# Editing a minibinder against dimethylallyltranstransferase

The target is dimethylallyltranstransferase from Nocardia brasiliensis.

Target sequence: MSECKTATLISASCALGAWAAHADASRATCLAAFGLHIGRAFQLVDDLLGVFGDPDSTGKPLYADLIRRKKSLPVVAALNSDTVAGRRLSQRYADTEPFAGDELARLAQLIVDAGGKQWAEVAARRSRIEAEKSLLAADPETSAAADLLTLADLILSRDH

Starting binder: DSVLEDFFELFSIANSKENLKLILEILEELEKASRLPPKERAEVLERIFNRARRAPRSRSGSSEESRKQFEILIILLMLMFIAVKFFSGPEENQ

Predicted complex (target, then binder):
């Protein structure tokens, strides 16, 4: 399932819940925006786990997304950086030879050195902040708001 | 509608007895949790979330893709359930 589809599905589920509860359009829109920001955070964490995640936690091989040459968000951020590490990563990605097992750790380190990991971590935290703003704009019932923010925080903590 | 097609794709993951049983248990837990105080409810939500991350493998598919898709399905169910309560009022009249 693509990254875009995941955020859209989460946004739609929030909107469907609001519609099922007969919410006015303004509040349903705010809740859909909450869902979109949560979906973005989910995808950012999923992308981080795909490069840096412990196999015991993720069920994926270490460096799974590098092995597949998936240009996940930390990788894209690194490739578009204005850094020596980002240019080295870009040169290696232009070479179509499969990544050797022993070079995967070096590629992951280039993503770190290019700031791609930090960028994705900051983006996930920003998405959590934007989700809360969107939720509060919907004038939420207090206990339901707390429940939705509990889920948001669980999504952010998946990597640990 | 592509949203409906995406929901159908996720729904096909629930075709195993193991996954269907887990989904039904999670829905029951969500219903019970709606009557708990906030602290206990947050603990139940965390337990459900962690169960979704550790869902059993499908006999027909890759465990990695199946786990991710099942995790997303459970998150969608939790979000829909809580969003309904977001505008709560009808529960008091049941």
């Amino acid at each position: 399932m693509s990254e875009c589809k995941t955020a859209t599905l989460i946004s739609a589920s929030c909107a469907l819940g609001a519609w099922a509860a007969h919410a006015d359009a303004s509040r349903a829109t705010c809740l859909a925006a909450f869902g979109l920001h949560i979906g973005r955070a989910f995808q950012l964490v999923d992308d981080l786990l795909g490069v840096f995640g412990d196999p015991d936690s993720t069920g994926k091989p270490l460096y799974a997304d590098l092995i597949r040459r998936k240009k996940s968000l930390p990788v894209v951020a690194a490739l578009n950086s204005d850094t020596v590490a980002g240019r080295r990563l870009s040169q290696r990605y232009a070479d179509t030879e499969p990544f050797a097992g022993d070079e995967l750790a070096r590629l992951a380190q280039l993503i770190v050195d290019a700031g791609g990991k930090q960028w994705a971590e900051v983006a996930a935290r920003r998405s959590r902040i934007e989700a809360e703003k969107s939720l509060l704009a919907a004038d939420p019932e207090t206990s339901a708001a707390a429940d939705l923010l509990t889920l948001a925080d669980l999504i952010l903590s998946r990597d640990h | 509608d592509s949203v409906l097609e995406d929901f159908f794709e996720l729904f096909s993951i629930a075709n195993s007895k193991e996954n269907l049983k887990l989904i039904l248990e999670i829905l029951e837990e969500l219903e019970k949790a709606s009557r708990l105080p906030p602290k206990e409810r947050a603990e139940v939500l965390e337990r459900i979330f962690n169960r979704a991350r550790r869902a059993p493998r499908s006999r027909s598919g890759s465990s990695e893709e199946s786990r991710k898709q099942f995790e997303i399905l459970i998150i969608l169910l939790m979000l829909m359930f809580i969003a309904v309560k977001f505008f709560s009022g009808p529960e008091e009249n049941q």

Nothing here is measured; every structure and outcome is a prediction.

## L10K/L45A

Problem: Could you tell me whether L10K/L45A improves the binder's predicted affinity?

Solution: No, predicted affinity drops sharply. In the starting design, binder Leu10 grazes target Leu9 and binder Leu45 rests against target Asp147. The mutant cannot be placed reliably, so its contacts offer no explanation. The start remains the working design.

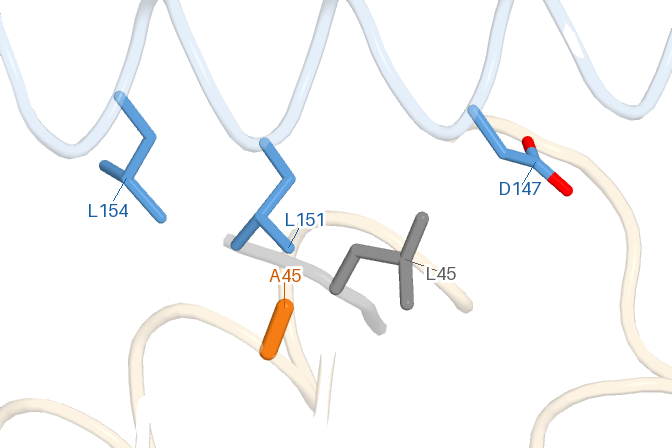
L45A beside target Asp147, Leu151 and Leu154, with the old side chain gray, the new one orange and target residues blue. In every panel, a dashed line is a polar contact in that particular model; a bond that most other predictions lack is treated as absent in the text.

## I75L/M78F

Problem: Which way does computed affinity move with I75L/M78F?

Solution: Downward. On the binder's fourth helix, Ile75 meets target Phe42 and Met78 meets target Leu151. The reshaped side chains may fit poorly, but the mutant's position is too uncertain to tell.

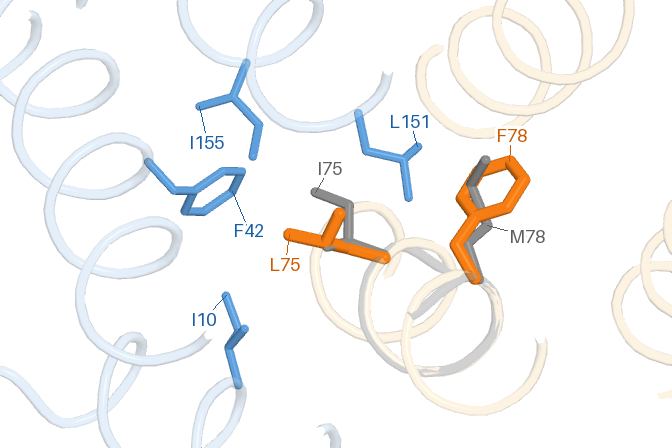
I75L/M78F with target Ile10, Phe42, Leu151 and Ile155.

## F49E/K68E

Problem: Might the F49E/K68E mutant be expected to bind more poorly?

Solution: Yes, poorer binding is expected. Binder Phe49 covers target Leu154, Ile155 and Arg158, while binder Lys68 forms a salt bridge with target Asp46. No dependable arrangement emerges for the mutant, though glutamate plausibly suits neither a greasy patch nor an acidic partner.

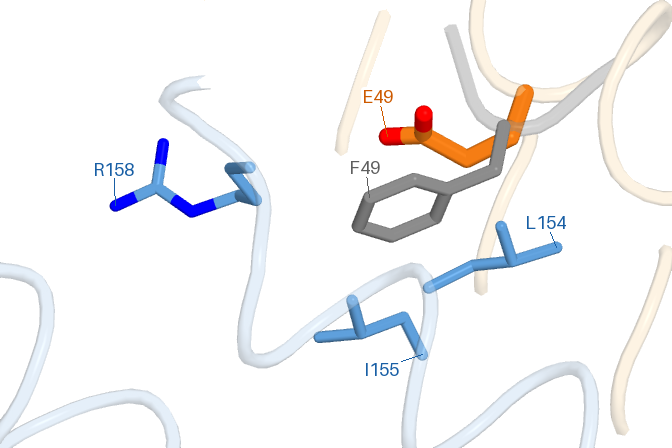
F49E near target Leu154, Ile155 and Arg158.

## L76N/L79F

Problem: Is L76N/L79F predicted to improve on the working design?

Solution: Yes, it is a predicted improvement. On the fourth helix, Asn76 keeps leucine's contacts with target Leu9, Ile10 and Ser13, adding hydrogen bonds to Ser13 and the Ile10 backbone. Binder Phe79 retains target Ile10, Cys14 and Leu151 and also reaches Phe34, Ile38, Leu148 and Ile155, apparently filling a hydrophobic pocket. Either edit could drive the gain, which comes although binder Glu64 loses its salt bridges. Both are carried forward.

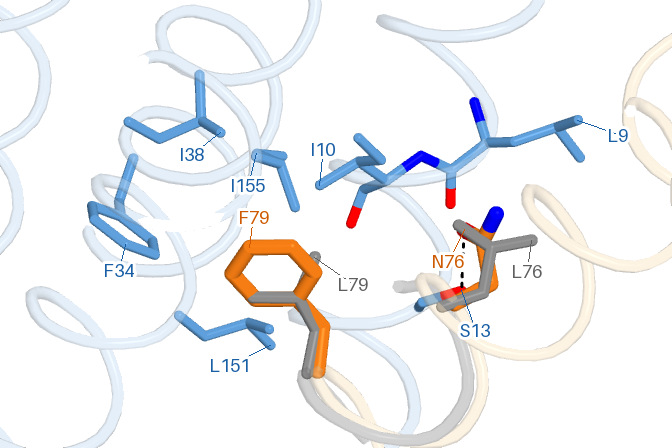
L76N/L79F among target Leu9, Ile10, Ser13, Phe34, Ile38, Leu151 and Ile155.

## N76K/F79L

Problem: Would N76K/F79L tighten or loosen the modelled grip?

Solution: The model has it loosening. Binder Lys76 keeps asparagine's neighbours but not its hydrogen bonds, and Leu79 reaches only target Cys14 and Leu151, leaving much of the pocket. Either loss could be responsible.

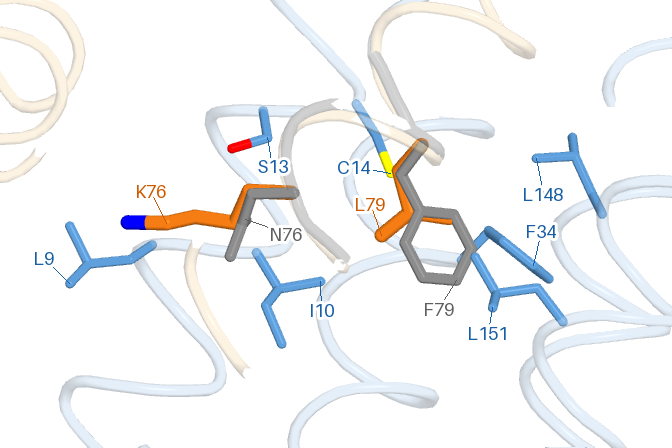
N76K/F79L with target Leu9, Ile10, Ser13, Cys14, Phe34 and Leu151.

## F7Y

Problem: True or false: F7Y weakens predicted binding.

Solution: False; predicted binding barely shifts. On the binder's first helix, either ring lies against target Leu9, Ala12 and Leu16. Tyrosine adds hydrogen bonds to target Ser13 and nearby backbone, which perhaps only repay the cost of taking its hydroxyl out of water. Phe7 stays.

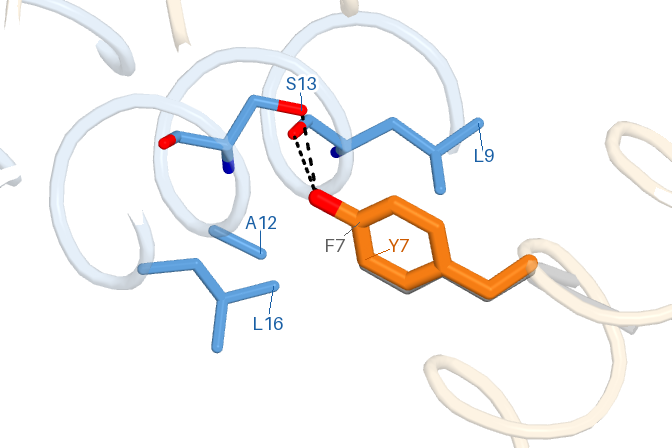
F7Y beside target Leu9, Ala12, Ser13 and Leu16.

## R41E/F49N

Problem: Would you tell me whether R41E/F49N improves computed affinity?

Solution: No, computed affinity falls. On the binder's third helix, Arg41 forms a salt bridge with target Asp147 and a hydrogen bond with Ser143; glutamate instead brings like charges together. Binder Asn49 trades the ring's contact with target Leu154 and Ile155 for a hydrogen bond to the Leu154 backbone. Both changes plausibly hurt.

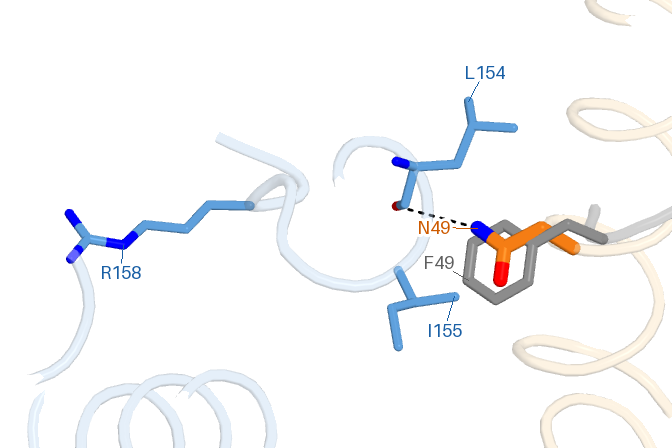
F49N near target Leu154, Ile155 and Arg158.

## V3A/M78S

Problem: In which direction does V3A/M78S send predicted affinity?

Solution: Steeply downward, the prediction says. Binder Val3 leans on target Thr8, which alanine only brushes, while binder Ser78 still meets target Leu151. These modest changes hardly explain so large a fall, although serine might destabilise the binder's helix.

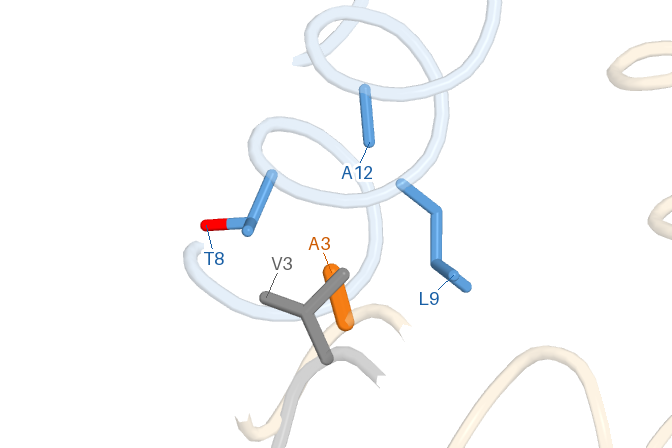
V3A beside target Thr8, Leu9 and Ala12.

## M80K/F86L

Problem: Should we expect M80K/F86L to bind more poorly?

Solution: No, similar binding is expected. Binder Lys80 keeps methionine's contact with target Ser13 but loses Leu16. In the loop after the fourth helix, Leu86 holds most of phenylalanine's hydrophobic neighbours, loses target Ala138 and gains a backbone hydrogen bond with Glu141. The effects may be small or may cancel, and neither edit is kept.

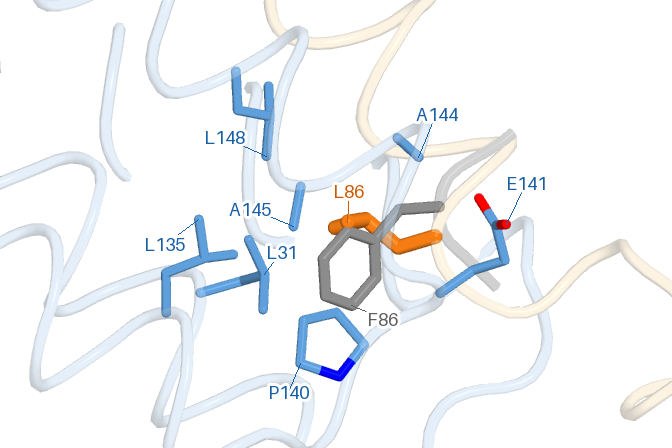
F86L among target Leu31, Leu135, Pro140, Glu141, Ala144 and Leu148.

## L45E/K68M

Problem: Would you let me know whether L45E/K68M is predicted to surpass the working design?

Solution: No, it is a large predicted step backward. Binder Leu45 sits against target Asp147, whereas glutamate makes only glancing contact and brings a negative charge to that acid. Binder Met68 cannot keep lysine's salt bridge with target Asp46. Both edits probably worsen the charge match.

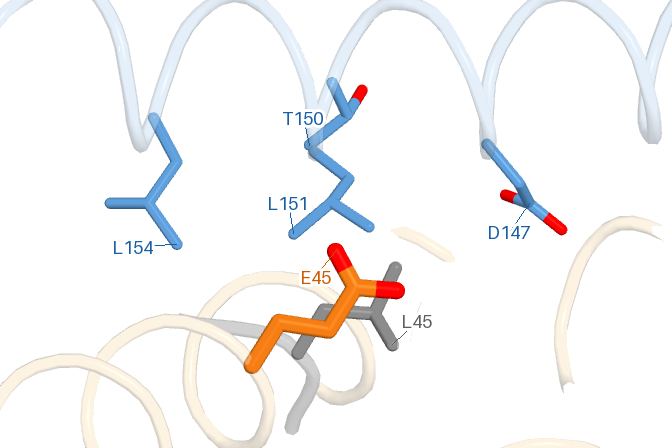
L45E near target Asp147, Thr150, Leu151 and Leu154.

## F49Y

Problem: Is F49Y expected to tighten or loosen the hold on the target?

Solution: It is expected to tighten it. Binder Tyr49 preserves the ring's contact with target Leu154 and Ile155 and extends to Arg158, while binder Ile75 picks up target Ile10. A ring with a polar tip seems to suit this hydrophobic patch with a charged rim. Tyr49 joins the working design.

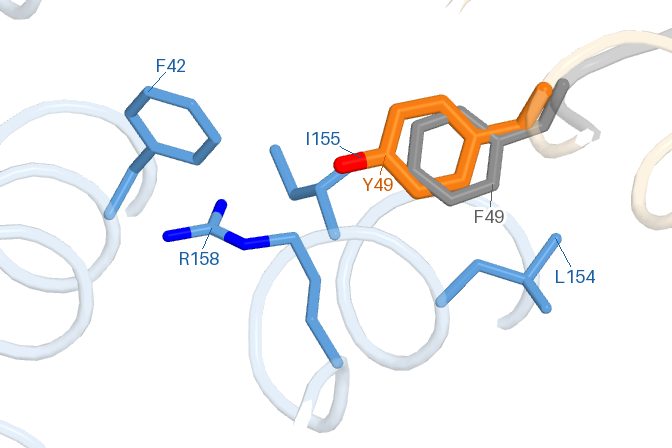
F49Y with target Phe42, Leu154, Ile155 and Arg158.

## I72M/M78I

Problem: True or false: I72M/M78I makes a weaker binder in the model.

Solution: True, modelled binding weakens. Binder Met72 adds target Thr6 and Ile10 to isoleucine's contact with Phe42, and binder Ile78 still meets target Leu151. However, binder Ile75 loses target Ile10 and binder Phe86 loses target Leu31, so the helix may sit less well.

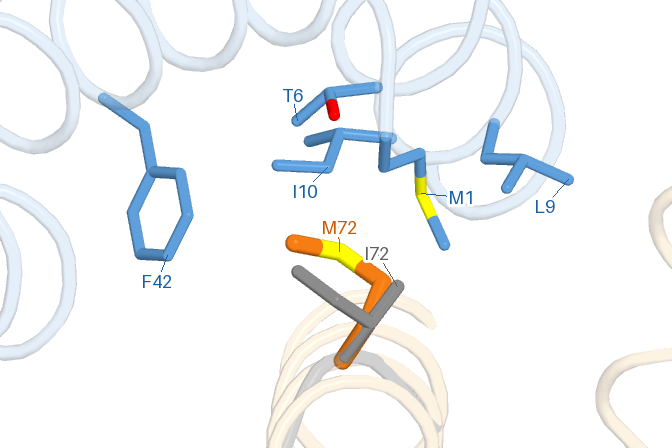
I72M near target Thr6, Leu9, Ile10 and Phe42.

## L45Q

Problem: Could you say whether L45Q improves predicted affinity?

Solution: No, predicted affinity holds steady. Binder Leu45 lies against target Asp147 and Thr150; glutamine meets Leu151 and hydrogen-bonds to the Asp147 and Leu151 backbones, while binder Arg41 loses its bond to target Ser143. A neutral polar side chain seems tolerable here, but Leu45 stays.

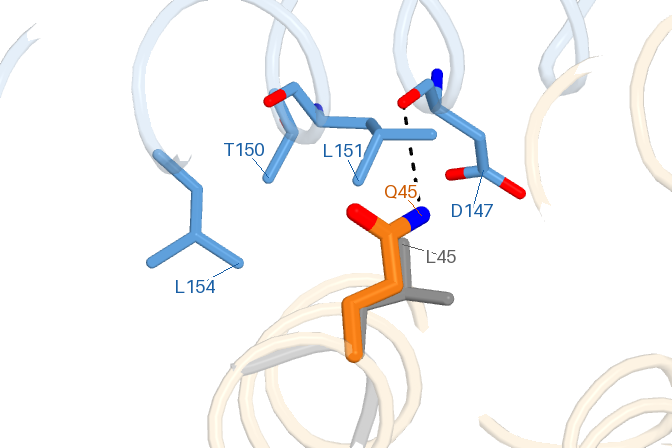
L45Q beside target Asp147, Thr150, Leu151 and Leu154.

## F7N

Problem: Where does computed affinity go with F7N?

Solution: It goes down. Binder Phe7 spans target Leu9, Ala12, Ser13 and Leu16, whereas asparagine merely skims Leu9. Since tyrosine is tolerated, the ring's broad surface is probably what matters.

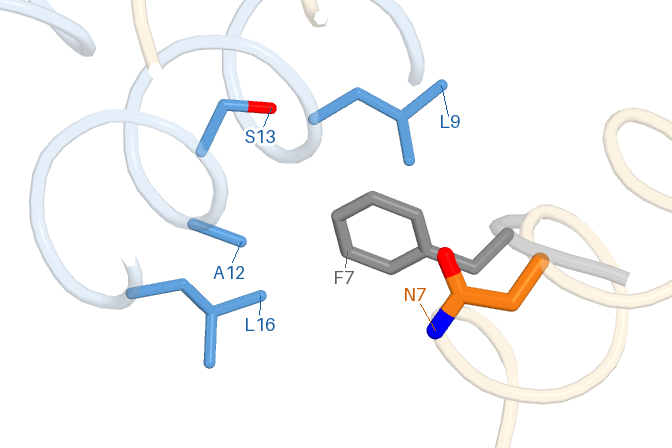
F7N with target Leu9, Ala12, Ser13 and Leu16.

## V84I

Problem: Might V84I be expected to bind less well?

Solution: No, predicted binding is much the same. At the end of the binder's fourth helix, both side chains touch target Gly17, and the extra carbon finds no new partner. Binder Glu64 regains a salt bridge with target Lys60 without evident benefit. Val84 stays.

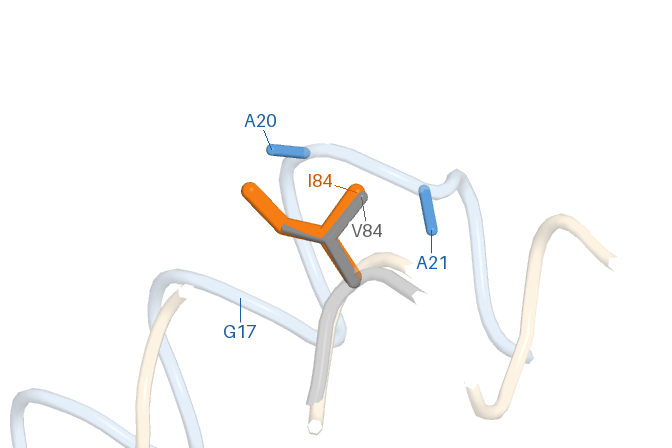
V84I near target Gly17, Ala20 and Ala21.

## D6I/F79L

Problem: Is D6I/F79L a predicted advance on the working design?

Solution: No, it is predicted to be far worse. Binder Ile6 keeps aspartate's contact with target Leu9 but exchanges Lys5 for Ala12. Binder Leu79 again reaches only target Cys14 and Leu151, and binder Asn76 loses its bond to the target's Ile10 backbone. Both mutants restoring Leu79 fare badly, suggesting the ring matters, though neither isolates it.

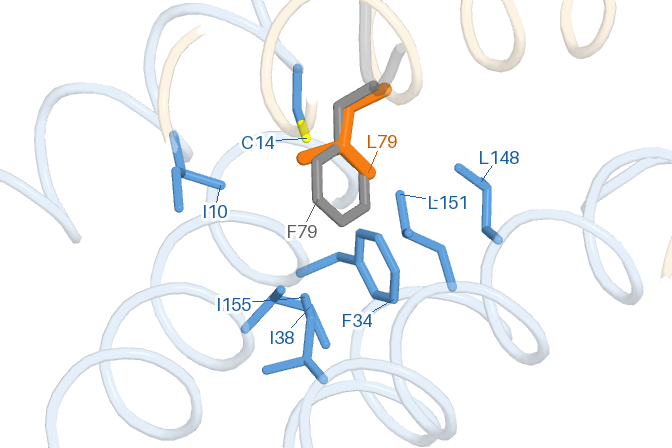
F79L among target Ile10, Cys14, Phe34, Ile38, Leu148, Leu151 and Ile155.

## R41N

Problem: Would R41N tighten or loosen the computed grip?

Solution: The computed grip loosens. Binder Asn41 hydrogen-bonds to target Asp147 but gives up arginine's salt bridge there and its bond to Ser143. This lone edit suggests that arginine's charge and reach are useful.

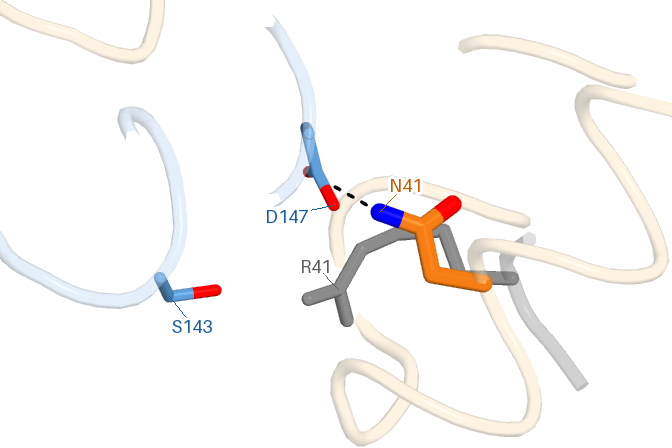
R41N beside target Ser143 and Asp147.

## F86I/S88K

Problem: True or false: F86I/S88K lowers predicted affinity.

Solution: False, predicted affinity rises. Binder Ile86 keeps target Leu31, Pro140, Ala144 and Leu148, loses Leu135 and Ala138, and gains Ala145 and a backbone hydrogen bond with Glu141. Binder Phe87 now reaches target Ala138 and Pro140. Binder Ser88 brushes target Ala21, while lysine finds no lasting partner. The loop may settle more snugly, but Leu86 makes the same bond in a mutant with no gain, so the cause is uncertain. Both edits are kept.

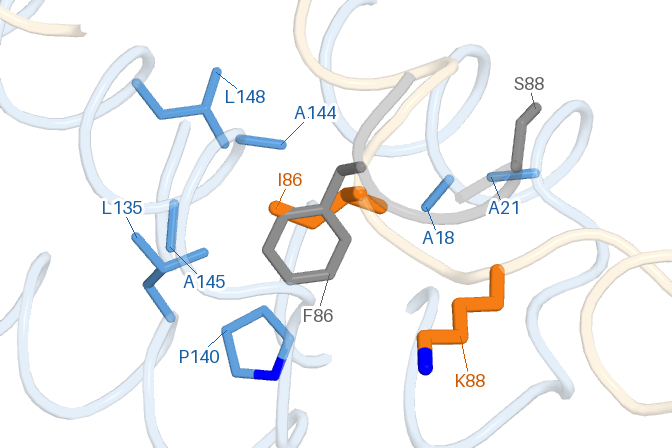
F86I/S88K with target Ala21, Leu135, Pro140, Ala144, Ala145 and Leu148.

## What the predictions favor

The best design carries F49Y/L76N/L79F/F86I/S88K. It is predicted to bind far better than the start, with a confidently modelled interface.

Final binder: DSVLEDFFELFSIANSKENLKLILEILEELEKASRLPPKERAEVLERIYNRARRAPRSRSGSSEESRKQFEILIINLMFMFIAVKIFKGPEENQ

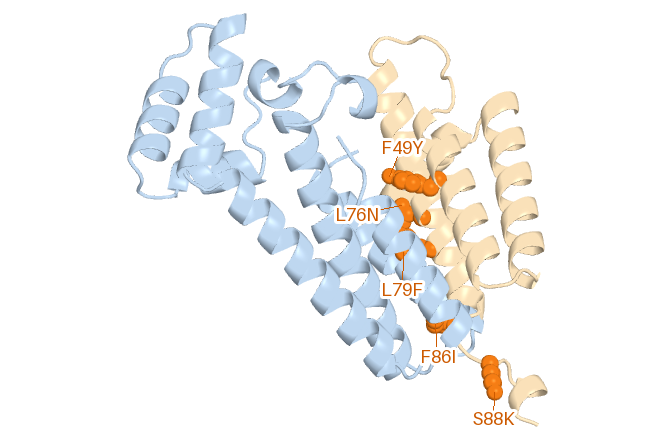
The final complex, with the target pale blue, the binder pale orange and side chains that differ from the start as orange spheres.

The predictions favor a helix that sets a large hydrophobic side chain, Phe79, into the target pocket lined by Ile10, Cys14, Phe34, Ile38, Leu148, Leu151 and Ile155. Beside it, binder Asn76 supplies hydrogen bonds to target Ser13 and the Ile10 backbone, though its separate worth is untested. In the following loop, binder Ile86 and Phe87 cover the hydrophobic surface around target Leu31 and Pro140.

On the flanks, the predictions favor rings: phenylalanine or tyrosine at binder position 7, over target Leu9 and Leu16, and tyrosine at 49, over target Leu154, Ile155 and Arg158. Positive charges suit the target's acids, with binder Arg41 facing Asp147 and, less certainly, binder Lys68 facing Asp46. Binder position 45 accepts leucine or glutamine.

They disfavor a small polar residue at binder position 7 and loss of the arginine at 41. Paired edits also caution against acids at 41, 45, 49 or 68, shrinking the side chain at 45, 49 or 79, and replacing Met78. Extra hydrogen bonds alone do not assure better predicted binding.